The binder covered a largely helical surface of the fructose-specific IIA component of the phosphotransferase system (PTS) from Bacillota, where exposed nonpolar side chains lay among polar and positively charged ones. Neighbouring loops and a histidine on a strand completed the site. All structures and binding effects described here were computed, and none should be taken as an experimental result.

Target sequence: MEIIELFDESTMNLNLQGETKDQIIEEMVTLLDEGGVLADKDDYKKAIYAREEQSSTGLGFDIAIPHAKTAAVKTARVAFGKSDKGFDFGAEDGTKAHLIFMIAATDTDSNLHLQALATLSRNLIKADFRAKLLAANTAGEVMDVLKTL

Starting binder, a 125-residue nanobody: EVQLVESGGGVVQPGGSLRLSCAASGFPFRYYLMSWVRQAPGKGPEWVSSIMGNNVDILYADSVKGRFTISRDNSKNTLYLQMNSLRPEDTALYYCARDVGTKRQVLEFQSSDHSSQGTLVTVSS

Residues are numbered sequentially along each chain, not by an antibody scheme. In the starting complex, binder residues L33, M52, L59 and T102 lay against the target segment from N111 to A118. The binder's D57 and D99 formed salt bridges with target R51 and R122, respectively, and its Y31 rested on target L59, F61 and I125.

## Design 1: D57N

The D57N variant was predicted to bind worse than the starting design, which remained the current lead. Binder D57 had formed a salt bridge with target R51, hydrogen-bonded to H67 and packed against H67 and L117. Asparagine has a similar shape but no charge, so loss of the salt bridge was a plausible cause, although the variant could not be placed reliably on the target.

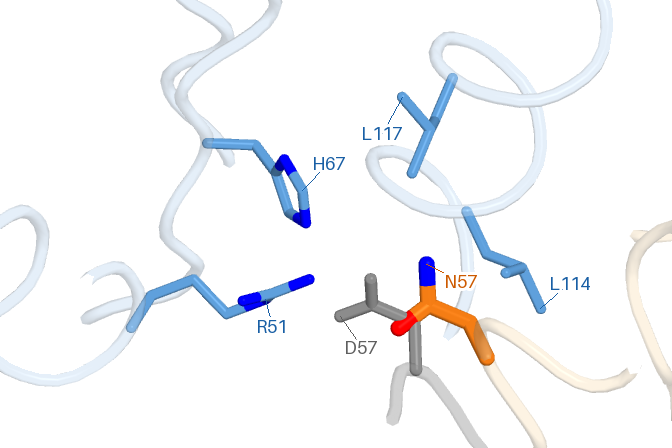
Binder substitution D57N, with the old side chain in gray, the new one in orange and target R51, H67, L114 and L117 in blue. In every panel, a dashed line is a polar contact in that particular model; the text goes by what most predictions agree on, which may be fewer bonds.

## Design 2: Y32Q

With Y32Q, the nanobody was predicted to bind better, and this design became the current lead. Binder Y32 had leaned on target R122, whereas the smaller, polar glutamine made no persistent contact with the target. The contacts did not explain the gain, but they suggested that this ring was dispensable.

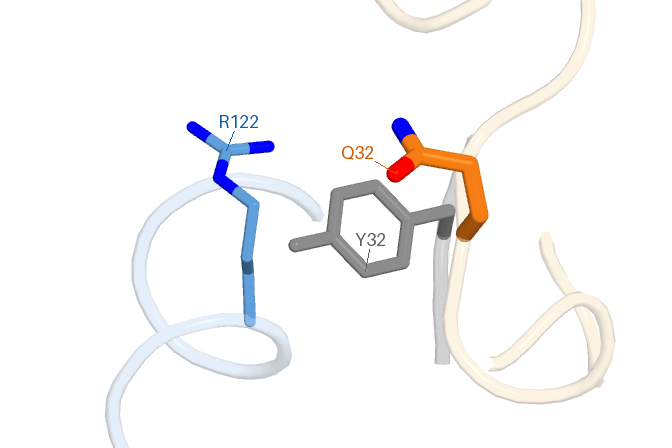
Binder substitution Y32Q, shown with target R122.

## Design 3: L33F

Adding L33F gave a design that was predicted to bind worse than the current lead, and the leucine was kept. Binder L33 had sat against L114 and A118, a turn apart on a target helix. Phenylalanine is also nonpolar, but its larger, rigid ring may have fitted this spot poorly. The modelled complex was too uncertain to define the new contacts.

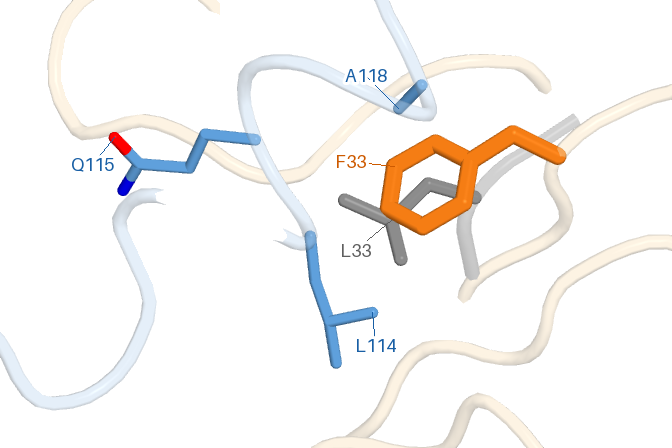
Binder substitution L33F, with target L114, Q115 and A118.

## Design 4: L59H

The design carrying L59H in the binder was predicted to bind far worse and was set aside. In the current lead, this leucine packed against target N111, H113 and L114. No dependable binding geometry emerged for the variant, so it could only be inferred that a flat, polar imidazole was a poor replacement for a branched hydrocarbon here.

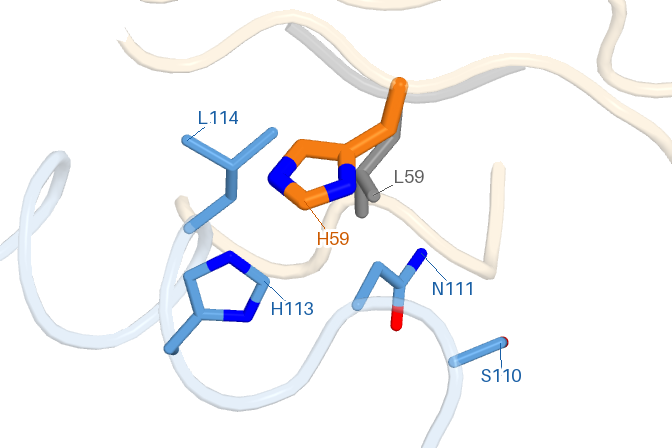
Binder substitution L59H, laid onto the earlier design's pose, with target S110, N111, H113 and L114.

## Design 5: G101L

G101L produced a nanobody that was predicted to bind far better, and the substitution joined Y32Q in the current lead. Binder G101, having no side chain, had offered only a backbone hydrogen bond to target N111. Leucine instead packed against N111, L114 and Q115. The gain probably arose because it fitted this patch and buried more nonpolar surface, outweighing the lost hydrogen bond.

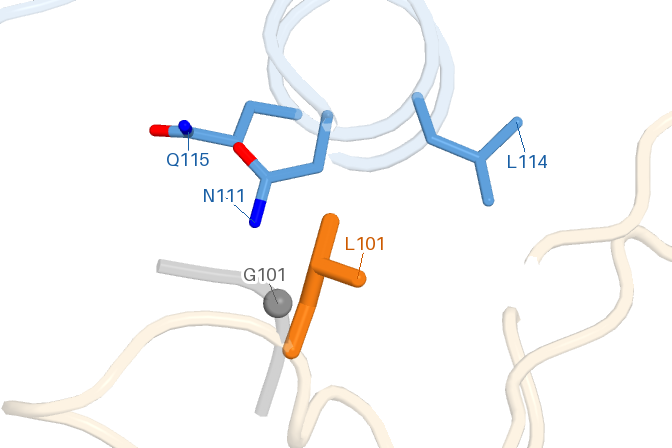
Binder substitution G101L, with target N111, L114 and Q115.

## Design 6: Y31T

The Y31T design was predicted to bind far worse than the current lead and was not carried forward. Binder Y31 had covered the hydrophobic cluster of target L59, F61 and I125, while threonine kept no stable contact, presumably because it lacked the ring's reach and breadth. Elsewhere, binder L59 lost its packing against target H113.

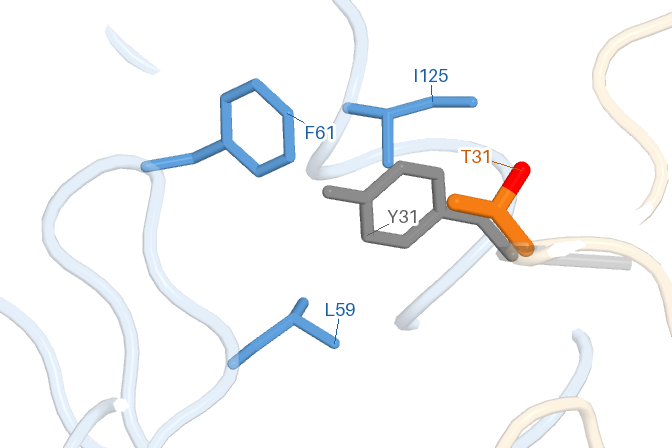
Binder substitution Y31T, with target L59, F61 and I125.

## Design 7: Y31G

With Y31G, the binder was again predicted to bind far worse, so the tyrosine stayed. Glycine only grazed target S121 and I125, giving up the ring's packing on the hydrophobic cluster. Binder L59 also ceased to pack against target H113, as did binder L101 against target N111. These additional losses suggested that the ring helped seat other parts of the interface.

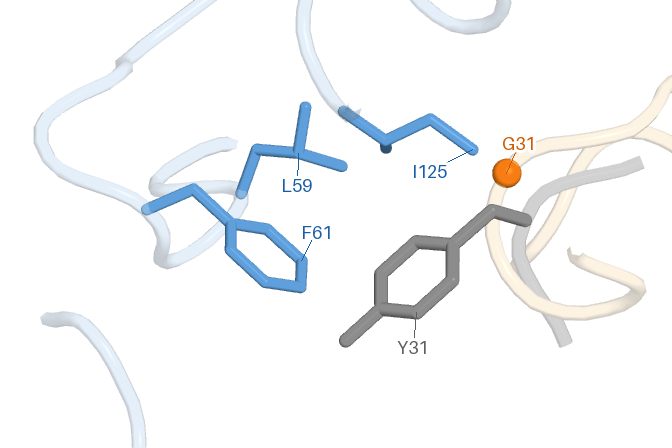
Binder substitution Y31G, with target L59, F61 and I125.

## Design 8: L33N

The variant bearing L33N was predicted to bind far worse and left the current lead unchanged. Asparagine is close to leucine in size, but a polar amide facing target L114 and A118 would probably shed water without gaining hydrogen bonds from either side chain. This explanation remained tentative because the variant's position on the target was unresolved.

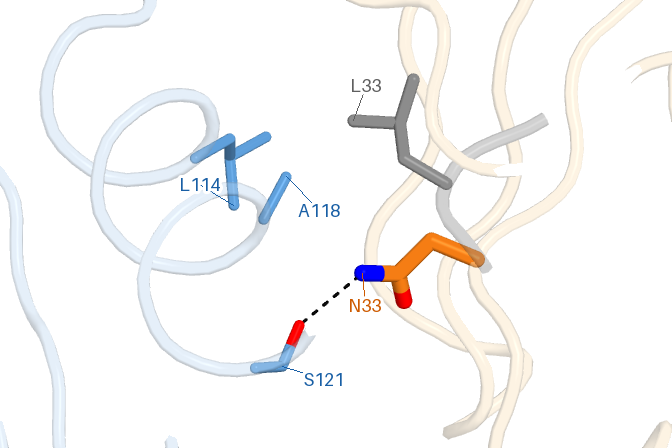
Binder substitution L33N, with target L114, A118 and S121.

## Design 9: N54F

N54F left predicted binding essentially unchanged and was not adopted. Binder N54 had only brushed target R51 and S55, and phenylalanine merely brushed S55. Elsewhere, binder Y31 gained a backbone hydrogen bond to target S121, while binder D99 stopped packing against target R122. At this peripheral position, the added ring apparently found too little surface to bury.

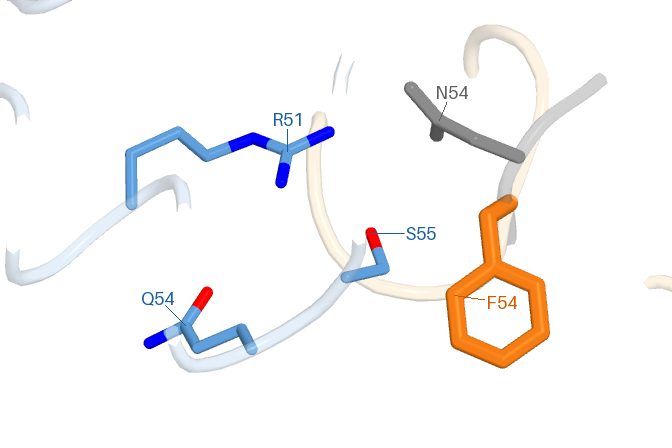
Binder substitution N54F, with target R51, Q54 and S55.

## Design 10: L33F

Introduced this time into the Y32Q+G101L background, L33F yielded a design that was predicted to bind far worse and was dropped. Phenylalanine retained the leucine's contact with target A118 but lost the one with L114. Binder D57 now packed against target L114, and binder L59 no longer did so against target H113. The pattern suggested that the ring disturbed the local fit, and, taken with L33N, that both shape and nonpolar character mattered here.

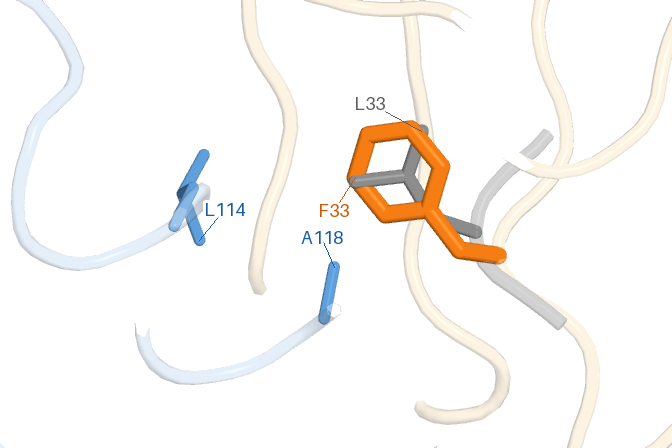
Binder substitution L33F, with target L114 and A118.

## Design 11: M52I

The M52I variant was predicted to bind better and became the current lead. Binder M52 had contacted target L114, L117 and A118, whereas isoleucine contacted only L117 and A118. Packing between binder D99 and target R122 was also lost, so the contacts alone did not account for the improvement. One possibility was that the less flexible, β-branched isoleucine gave up less conformational freedom on meeting the helix.

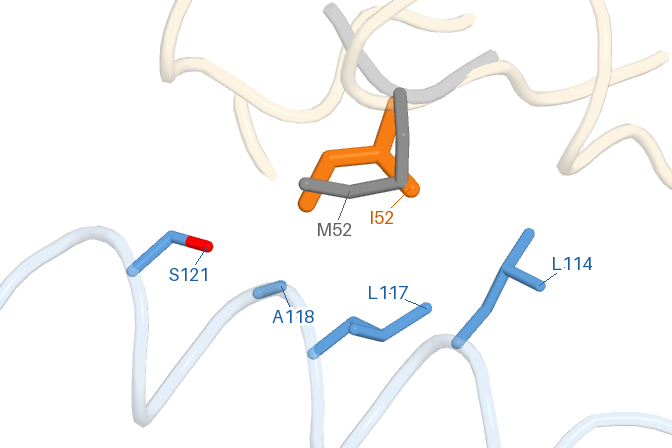
Binder substitution M52I, with target L114, L117, A118 and S121.

## Design 12: L101A

After the L101A substitution, the nanobody was predicted to bind far worse, and the leucine was retained. Alanine packed against target N111 and restored the backbone hydrogen bond seen with glycine, but it did not reach L114 or Q115. Covering those residues therefore appeared to be worth more than the hydrogen bond.

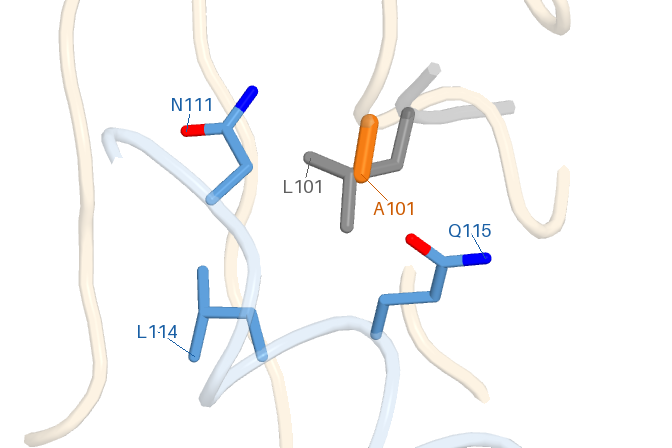
Binder substitution L101A, with target N111, L114 and Q115.

## Design 13: Q110F

The Q110F design was predicted to bind about as well as the current lead and did not replace it. Neither glutamine nor phenylalanine at binder position 110 engaged the target consistently, so the added hydrophobic surface presumably had no partner. Binder T102 lost its packing against target Q115 without an evident penalty.

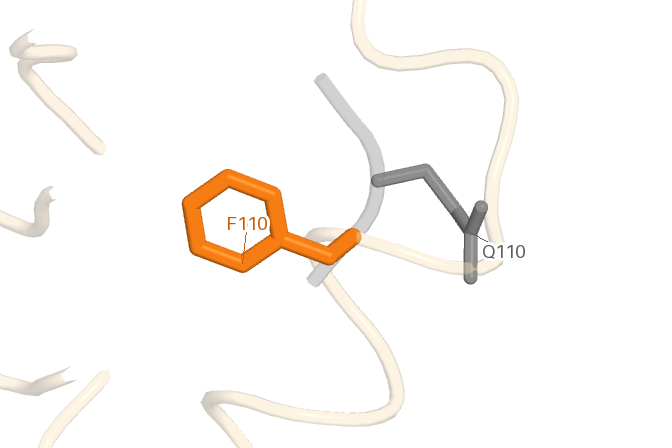
Binder substitution Q110F, with no target residue close enough to be drawn.

## Design 14: L101F

L101F gave a variant that was predicted to bind far worse, leaving the current lead in place. Like leucine, phenylalanine lay against target N111 and Q115, but it missed L114. Packing was also lost between binder L59 and target H113, and between binder T102 and target Q115. Shape seemed to matter more than bulk: of glycine, alanine, leucine and phenylalanine at this position, only leucine engaged target L114.

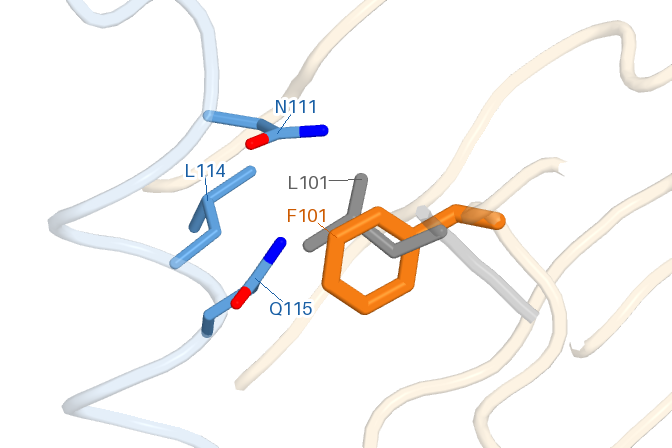
Binder substitution L101F, with target N111, L114 and Q115.

## Design 15: Y31F

With Y31F, the nanobody was predicted to bind much as before, and the current lead kept its tyrosine. Phenylalanine preserved the contacts with target L59, F61 and I125. Set beside the threonine and glycine variants, this result implied that the aromatic ring supplied the useful interaction and that the hydroxyl contributed little.

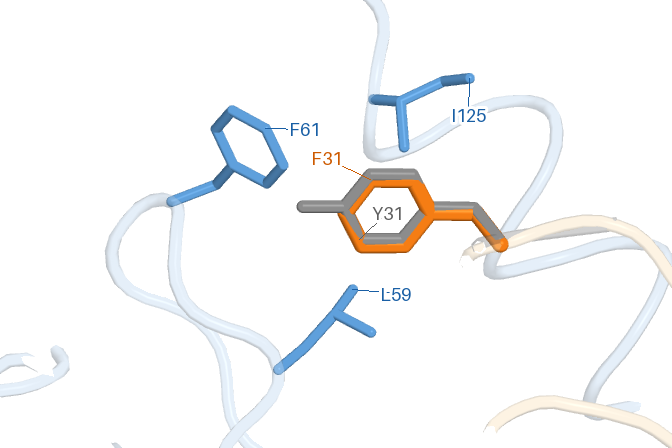
Binder substitution Y31F, with target L59, F61 and I125.

## The best design and the target's preferences

The best design overall was design 11, which carried Y32Q+M52I+G101L and was predicted to bind far better than the starting nanobody. Its interface was modelled with confidence, and G101L had given the largest step toward it.

Final sequence: EVQLVESGGGVVQPGGSLRLSCAASGFPFRYQLMSWVRQAPGKGPEWVSSIIGNNVDILYADSVKGRFTISRDNSKNTLYLQMNSLRPEDTALYYCARDVLTKRQVLEFQSSDHSSQGTLVTVSS

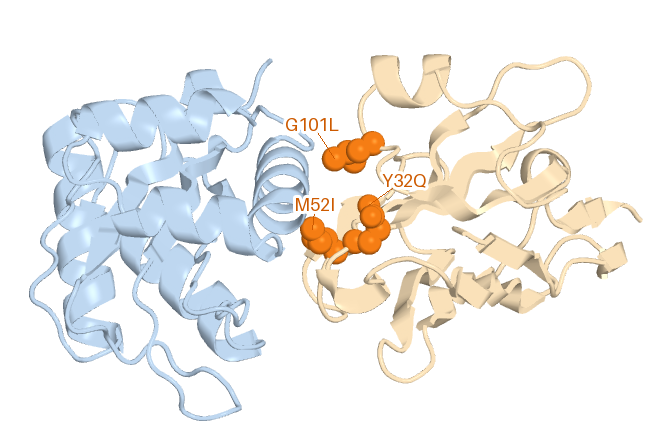
The whole final complex, with the target in pale blue, the binder in pale orange and the side chains that differ from the start as orange spheres.

The predictions favored a binder that met the target's N111 to A118 segment with medium-sized, branched aliphatic side chains. Leucines at binder positions 33, 59 and 101 converged on target L114, while isoleucine at 52 covered target L117 and A118. Binder position 31 called for an aromatic ring, either tyrosine or phenylalanine, against target L59, F61 and I125. Aspartate was preferred to asparagine at binder position 57, facing target R51 and H67, and glutamine to tyrosine at 32, for reasons the contacts left open. The salt bridge from binder D99 to target R122 persisted, although no substitution tested its value.

The predictions argued against making binder positions 33 or 59 polar, placing phenylalanine at 33 or 101, using small residues at 31 or 101, and removing the charge at 57. Phenylalanine at positions 54 and 110, which had little or no contact with the target, brought no predicted benefit. Added hydrophobicity appeared to help only where the side chain both reached the target and matched its shape.